# Designing a minibinder for a hydrogenase maturation protease

The target is a hydrogenase maturation protease from Paenibacillaceae. Its binding site combines helical surfaces with an adjoining loop, mixing hydrophobic side chains with several acidic ones.

Target sequence: MAHDILILGLGNALHGDDGFGPRIIAELQQTFQFDPKVRLVDGGIMGLSILPLIEEAKAVVVVDTVVLDKEPGTLYKFPISAIESDGEAPMNLHEMGIVEVVQILRGEGKEVPGTVIGIEPHSIIPWTTTFSPVIEEKVPEAMDMVMKEVQELGGEHSCMKLV

Starting binder, 84 residues: MRVWEVSVRGSPDAVLVADGNRLTIIWRRIRLRYRRRESRRRRSREEEDRVAEALYEFGRQVLLQLLRARGYSEADVTIRLVRR

Co-folded model of the target and the binder:
Amino acid sequence: MAHDILILGLGNALHGDDGFGPRIIAELQQTFQFDPKVRLVDGGIMGLSILPLIEEAKAVVVVDTVVLDKEPGTLYKFPISAIESDGEAPMNLHEMGIVEVVQILRGEGKEVPGTVIGIEPHSIIPWTTTFSPVIEEKVPEAMDMVMKEVQELGGEHSCMKLV
Amino acid sequence: MRVWEVSVRGSPDAVLVADGNRLTIIWRRIRLRYRRRESRRRRSREEEDRVAEALYEFGRQVLLQLLRARGYSEADVTIRLVRR
């Protein structure tokens, strides 16, 4: 079954604040039931295996950390189309950032429709599963941003809060 | 700057370029760019060689993942250094 909307969490859950994307996916899955046209994926360890998922979707909402040198915990929302093709990525075989995905797909003549919801990290520490307090405090707001974006893409009936 | 030519099923379709702390992977019209942590100090020739080898190994693994995602296998790939 093809999915209309992909919600994709990126980052490493074992690296402190870098686990934000996967955490939001987990929280959304525990809190809401989604219409079958919406798929949530923790892509943090999938590497390039996320490419077919993105190619199958009509729109993508990416949740990730974004470093723009603002205060830690700053939340961002911007279209995937705003990502520049000449960006540099950190060297990590098991994480694929949205910049790499955009670069690959644009090289194949494709654009990725959708939105990035990002957070400025405070601390990315190996072998740490907990967030900095400033990041932890933003989890509910980030979830709300994702849900609003999904509703804008797929309509207000795309998800229902679990009780 | 070091350059490796990558042949995919006998065709020289890809290139790995290591320059300083930067790695560029080129396959067809796809360009992936990576950066290793920058040294604050000037490096010796031996340190530069080790950095280039690390960039190469990383780039080789990324390229193989990309090629597998597009239907190729490691057996389809031959890599040779063409510029030192």

The target's loop runs from Ser85 to Asn92, with Leu93, Glu95 and Met96 close behind. Its helical patches span Leu48 to Glu55 and Glu100 to Glu108. Each trial mutates the incumbent, the best binder so far. All structures and effects on binding come from computation, not experiment.

## Trial 1

Problem: What follows from mutating binder tyrosine 34 to asparagine and arginine 36 to tyrosine?

Solution: The pair is predicted to diminish binding sharply. In the incumbent, Tyr34 lies against target Ala89 and Met91 and hydrogen-bonds to Glu100, while binder Arg36 also touches Met91. The variant has no reliable pose. Small, polar asparagine may cover this hydrophobic patch poorly, but the two effects cannot be separated.

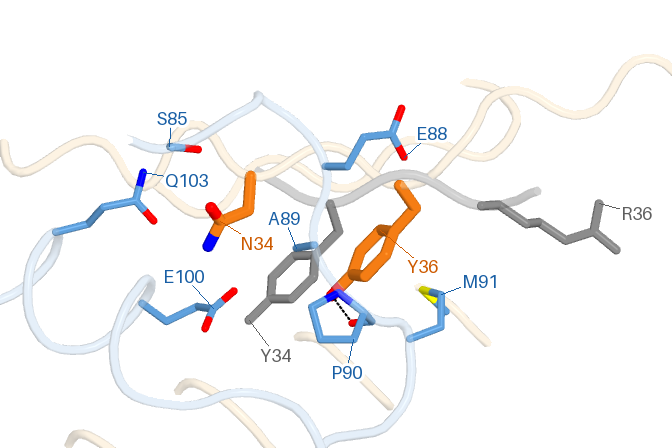
Tyrosine 34 to asparagine and arginine 36 to tyrosine near target Ala89, Met91 and Glu100, with old side chains gray, new ones orange and target residues blue. Each close-up shows one of several predicted models, with close polar atoms joined by dashes; the text goes by what most predictions agree on, which may be fewer bonds.

## Trial 2

Problem: How does the binder fare with arginine 36 to lysine and arginine 70 to aspartate?

Solution: It scores far below the incumbent and cannot be placed with confidence. Lysine keeps the charge at loop position 36. Aspartate reverses it at helix position 70, where arginine forms salt bridges with target Glu55 and Glu108. Repulsion from those acids is a plausible cause, though this trial does not isolate it.

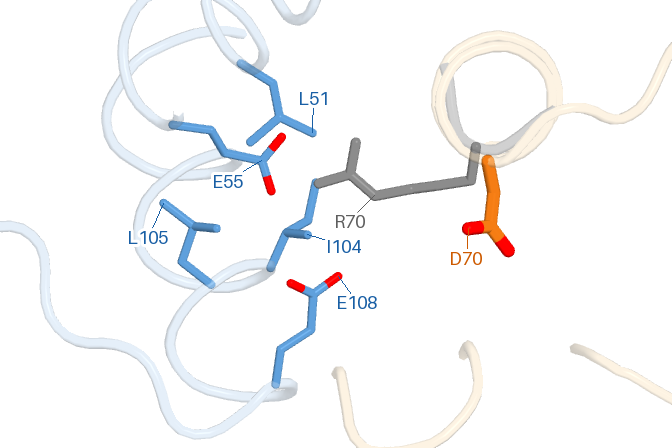
Arginine 70 to aspartate, with target Glu55, Ile104 and Glu108.

## Trial 3

Problem: What do phenylalanine 58 to tyrosine and glutamine 65 to tryptophan do in the binder's helix?

Solution: Predicted binding is essentially unchanged, and the incumbent stays. Tyr58 keeps phenylalanine's contacts with target Met91, Asn92 and Leu93, adding a hydrogen bond to the Asn92 backbone. Binder Trp65 reaches target Leu51 as well as Leu48, which glutamine already touches. The extra contacts bring no net gain.

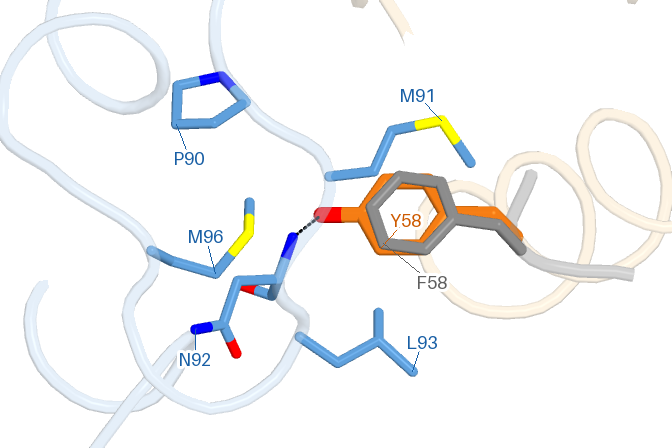
Phenylalanine 58 to tyrosine, with target Met91, Asn92 and Leu93.

## Trial 4

Problem: What is the effect of binder arginine 70 to tyrosine alone?

Solution: It is expected to reduce affinity greatly, and no dependable pose emerges. Arg70 sits between target Glu55 and Glu108, and neutral tyrosine cannot replace those salt bridges. Together with the aspartate variant, this suggests that positive charge matters here, even with target Lys110 nearby.

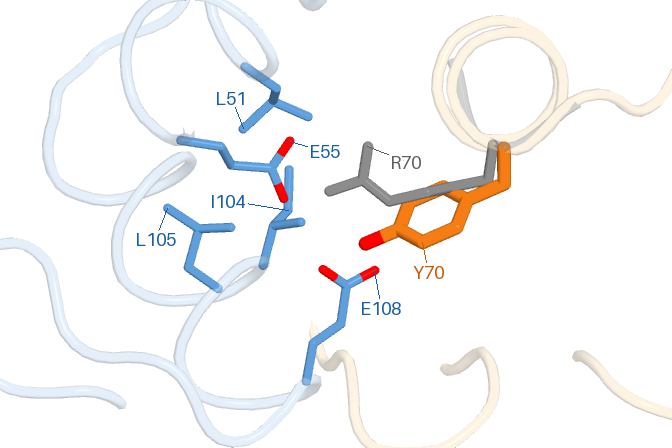
Arginine 70 to tyrosine, laid onto the earlier design's pose, with target Glu55 and Glu108.

## Trial 5

Problem: How does the binder respond to glutamine 65 to tyrosine?

Solution: The modelled interface deteriorates. Gln65 rests against target Leu48, whereas the tyrosine variant's placement is uncertain. Bulk alone is an unconvincing explanation, since the larger tryptophan is tolerated alongside Tyr58 in trial 3. The contacts leave this result unexplained.

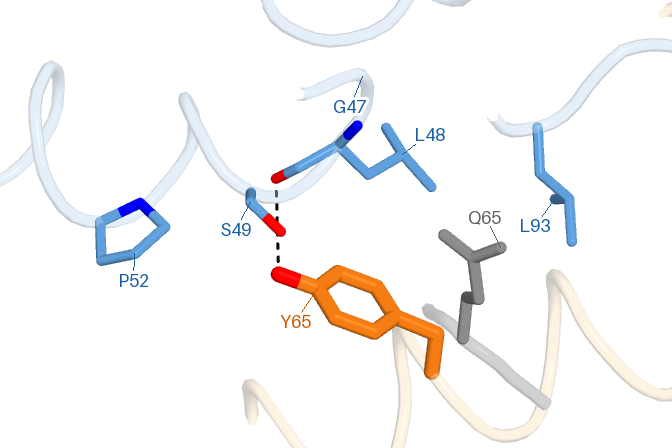
Glutamine 65 to tyrosine, with target Leu48, Pro52 and Leu93.

## Trial 6

Problem: What comes of binder arginine 29 to leucine with phenylalanine 58 to valine?

Solution: The variant scores far below the incumbent and lacks a trustworthy pose. Arg29, in a binder loop, touches target Gly107, while binder Phe58 spreads across target Met91, Asn92 and Leu93. Short, branched valine probably cannot cover the same surface as a ring, although the loop mutation may contribute.

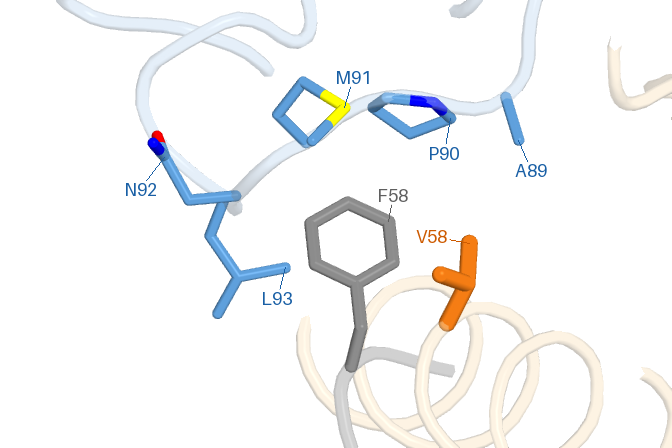
Phenylalanine 58 to valine, with target Met91, Asn92 and Leu93.

## Trial 7

Problem: What happens with binder tyrosine 34 to tryptophan?

Solution: This mutation is predicted to diminish binding, and the pose becomes uncertain. Tyr34 projects from a strand toward target Ala89, Met91 and Glu100. Tryptophan is also aromatic, but its fused rings may be too broad for that space.

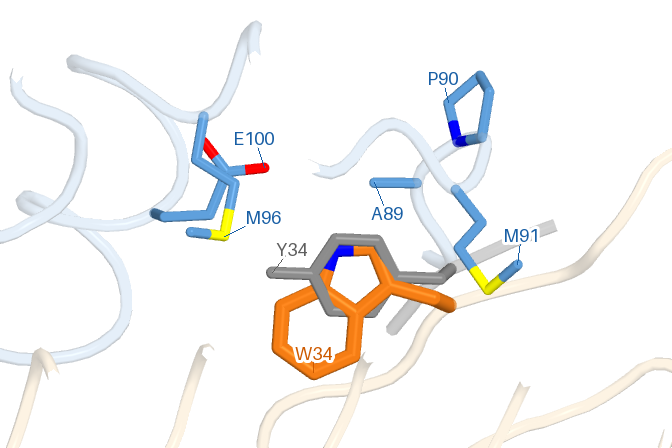
Tyrosine 34 to tryptophan, with target Ala89, Met91 and Glu100.

## Trial 8

Problem: How do arginine 33 to threonine and glutamine 65 to serine affect the binder?

Solution: Together they are expected to reduce affinity, with no convincing pose. Binder Arg33 lies along target Asp86 and Glu88 and hydrogen-bonds to the backbones of Asp86 and Ala89. Binder Gln65 touches target Leu48. Both replacements are shorter, so lost reach at either position could be responsible.

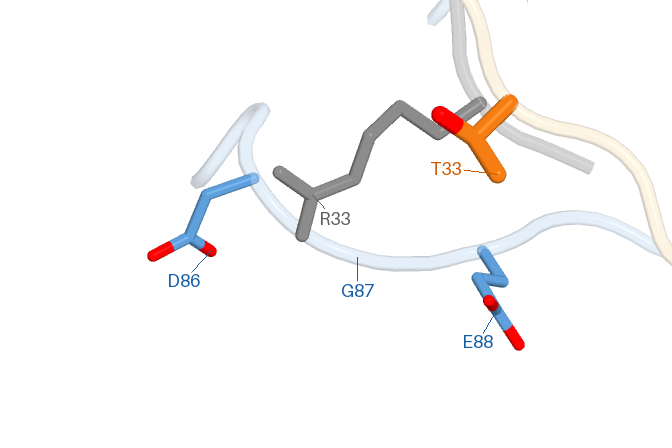
Arginine 33 to threonine, with target Asp86, Gly87 and Glu88.

## Trial 9

Problem: What results from binder arginine 29 to asparagine and tyrosine 56 to lysine?

Solution: The pair scores above the incumbent, and both mutations carry forward. Asn29 touches target Gly107 just as arginine does. Helix position 56 has no consistent target contact before or after. The contacts therefore do not explain the gain, and neither mutation can claim it alone.

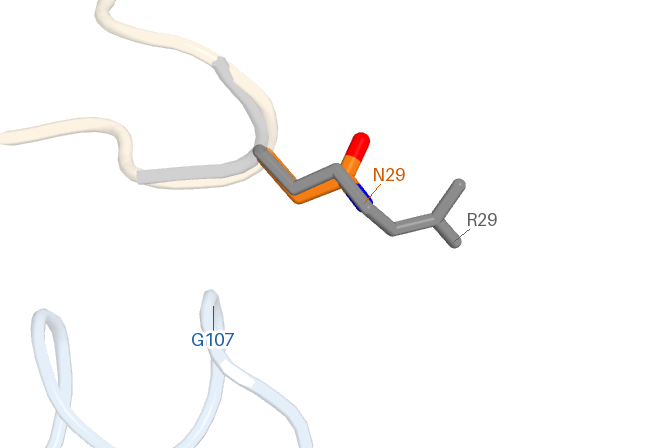
Arginine 29 to asparagine, with target Gly107.

## Trial 10

Problem: How does the new incumbent take arginine 31 to leucine and phenylalanine 58 to leucine?

Solution: The modelled interface deteriorates severely, leaving no reliable pose. Binder Arg31 only grazes target Gln103, whereas binder Phe58 is well seated on target Met91, Asn92 and Leu93. As with valine, losing the flat ring is the likelier cause, but both trials include another mutation.

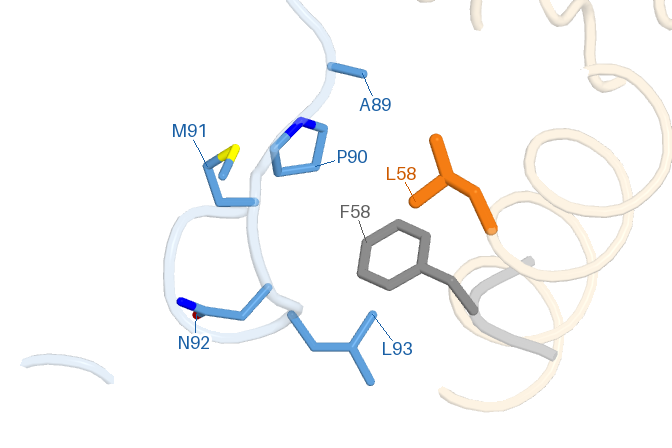
Phenylalanine 58 to leucine, with target Met91, Asn92 and Leu93.

## Trial 11

Problem: What follows from binder arginine 33 to glutamine and glutamine 61 to asparagine?

Solution: The variant scores about level with the incumbent and is not adopted. Gln33 preserves the contact with target Glu88 and the main-chain hydrogen bond to Ala89, suggesting that a charge is optional here. The shorter binder Asn61 loses its hold on target Leu93, with no evident net cost.

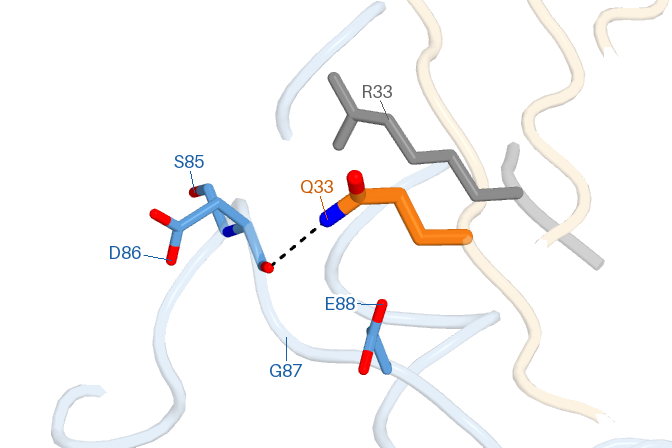
Arginine 33 to glutamine, with target Asp86 and Glu88.

## Trial 12

Problem: What do binder tyrosine 34 to phenylalanine and leucine 55 to alanine do together?

Solution: They are predicted to boost binding, and both join the incumbent. Phe34 stays on target Ala89 and picks up Met96, giving up Met91 and Glu100, including the hydrogen bond. Binder Ala55 still touches target Met91, while binder Arg35 loses its salt bridge to target Glu88.

A ring without a hydroxyl may settle better against methionine, or alanine may relieve crowding. Either way, the bond to Glu100 appears dispensable.

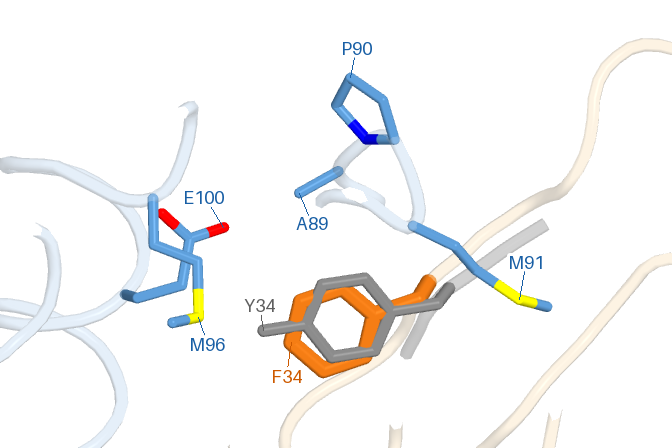
Tyrosine 34 to phenylalanine, with target Ala89, Met91, Met96 and Glu100.

## Trial 13

Problem: What is the effect of alanine 69 to leucine in the binder's helix?

Solution: It is expected to enhance affinity, and the variant becomes the incumbent. Alanine scarcely reaches target Leu51, but leucine nestles against Leu48, Leu51 and Pro52. Elsewhere, binder Arg37 gains a salt bridge with target Glu95, and binder Gln65 leaves target Leu48. The gain belongs to this single mutation and probably reflects better burial of the hydrophobic patch.

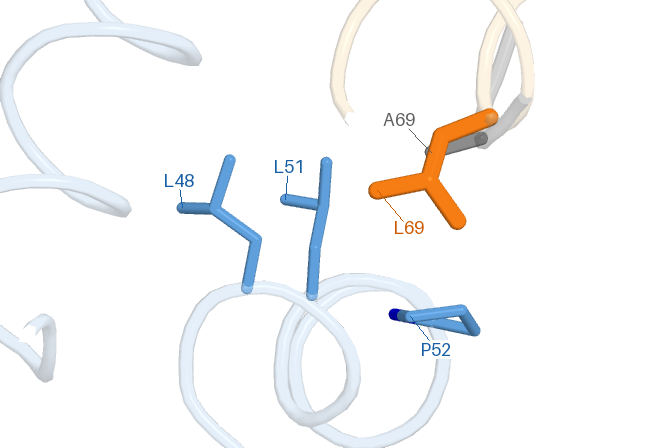
Alanine 69 to leucine, with target Leu48, Leu51 and Pro52.

## Trial 14

Problem: How does the binder fare with asparagine 29 to arginine and phenylalanine 58 to tyrosine?

Solution: It scores below the incumbent. The restored Arg29 only brushes target Gly107, and binder Arg33 slips off target Asp86. Tyr58 again keeps the ring's contacts and hydrogen-bonds to the target Asn92 backbone. Trials 3 and 9 make the return to arginine a reasonable suspect, but neither mutation is tested alone.

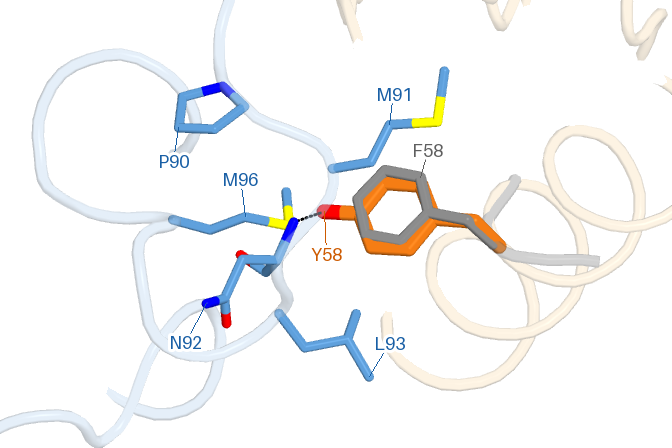
Phenylalanine 58 to tyrosine, with target Met91, Asn92 and Leu93.

## Trial 15

Problem: What happens with binder isoleucine 30 to lysine and leucine 32 to proline?

Solution: The pair is predicted to diminish binding drastically, and no credible pose remains. In the incumbent, Ile30 covers target Ile104, Gly107 and Glu108, while binder Leu32 meets target Gln103 and Ile104. Lysine brings charge to a hydrophobic contact, and proline lacks the amide hydrogen that strands use for pairing. Either could disrupt this part of the interface.

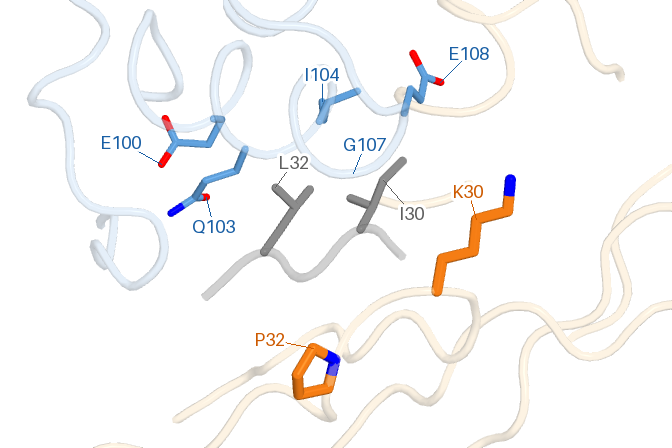
Leucine 32 to proline and isoleucine 30 to lysine, laid onto the earlier design's pose, with target Gln103, Ile104, Gly107 and Glu108.

## Trial 16

Problem: What does binder arginine 36 to lysine do by itself?

Solution: The modelled interface holds roughly steady, so arginine stays. Lysine touches target Met91 as arginine does. Binder Phe34 gains contact with target Glu100, while binder Arg37 loses its salt bridge to target Glu95. This tolerance points to Asp70 as the main problem in trial 2, although the incumbent has since changed.

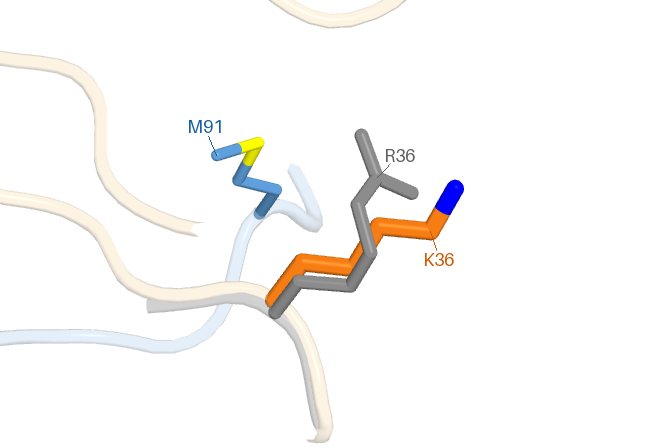
Arginine 36 to lysine, with target Met91.

## Trial 17

Problem: What comes of binder arginine 31 to histidine and leucine 32 to phenylalanine?

Solution: They are expected to reduce affinity. His31 makes a backbone hydrogen bond with target Gln103, and Phe32 adds target Glu100 to leucine's partners, Gln103 and Ile104. However, binder Asn29, Arg33 and Arg37 lose their respective contacts with target Gly107, Asp86 and Glu95. The larger ring may shift the strand, though histidine could share responsibility.

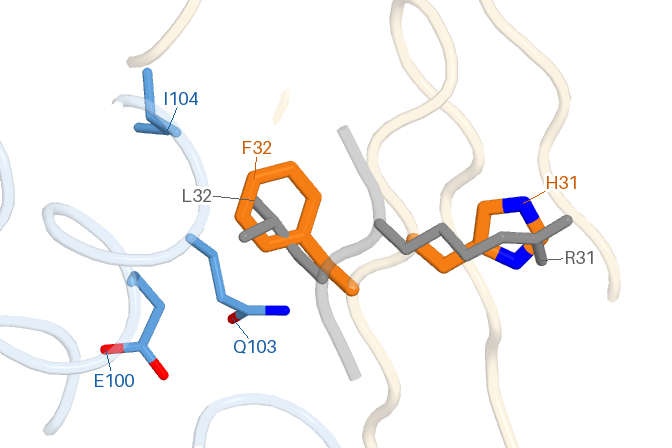
Leucine 32 to phenylalanine and arginine 31 to histidine, with target Glu100, Gln103 and Ile104.

## What the predictions favor

The best design comes from trial 13. It scores far above the starting binder and has a confidently predicted interface. It carries arginine 29 to asparagine, tyrosine 34 to phenylalanine, leucine 55 to alanine, tyrosine 56 to lysine and alanine 69 to leucine.

Final sequence: MRVWEVSVRGSPDAVLVADGNRLTIIWRNIRLRFRRRESRRRRSREEEDRVAEAAKEFGRQVLLQLLRLRGYSEADVTIRLVRR

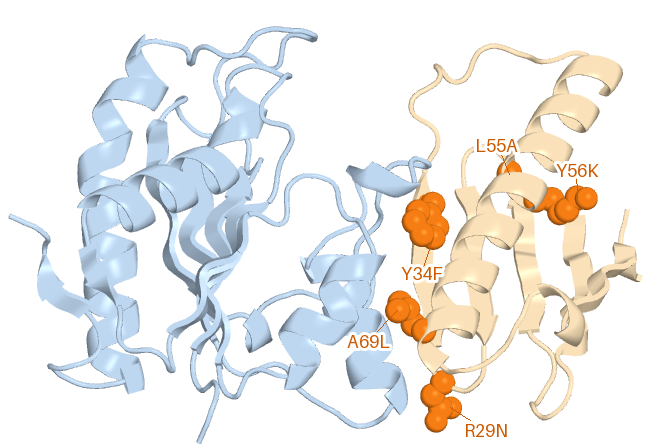
The whole final complex, with the target pale blue, the binder pale orange and side chains that differ from the start as orange spheres.

The predictions favor hydrophobic side chains sized to each patch. Binder Leu69 fits target Leu48, Leu51 and Pro52, the clearest individual gain. Binder Ile30, Leu32 and Leu66 surround target Ile104. An aromatic ring at binder position 58 covers target Met91 to Leu93, while binder Phe34, introduced with Ala55, meets target Ala89 and Met96.

Around these patches, the models favor positive charge facing the target's acids. Binder Arg70 bridges target Glu55 and Glu108 and has the strongest support. In the final model, binder Arg22 and Arg35 pair with target Glu88, and binder Arg37 with target Glu95. The binder's strand also bonds to the target Ala89 backbone through positions 33 and 35.

The predictions argue against tyrosine or aspartate at binder position 70, tryptophan at 34 and tyrosine at 65. Paired mutations also caution against asparagine at 34, aliphatic replacements at 58, lysine at 30 and proline at 32. Added hydrogen bonds or larger rings do not by themselves assure better predicted binding.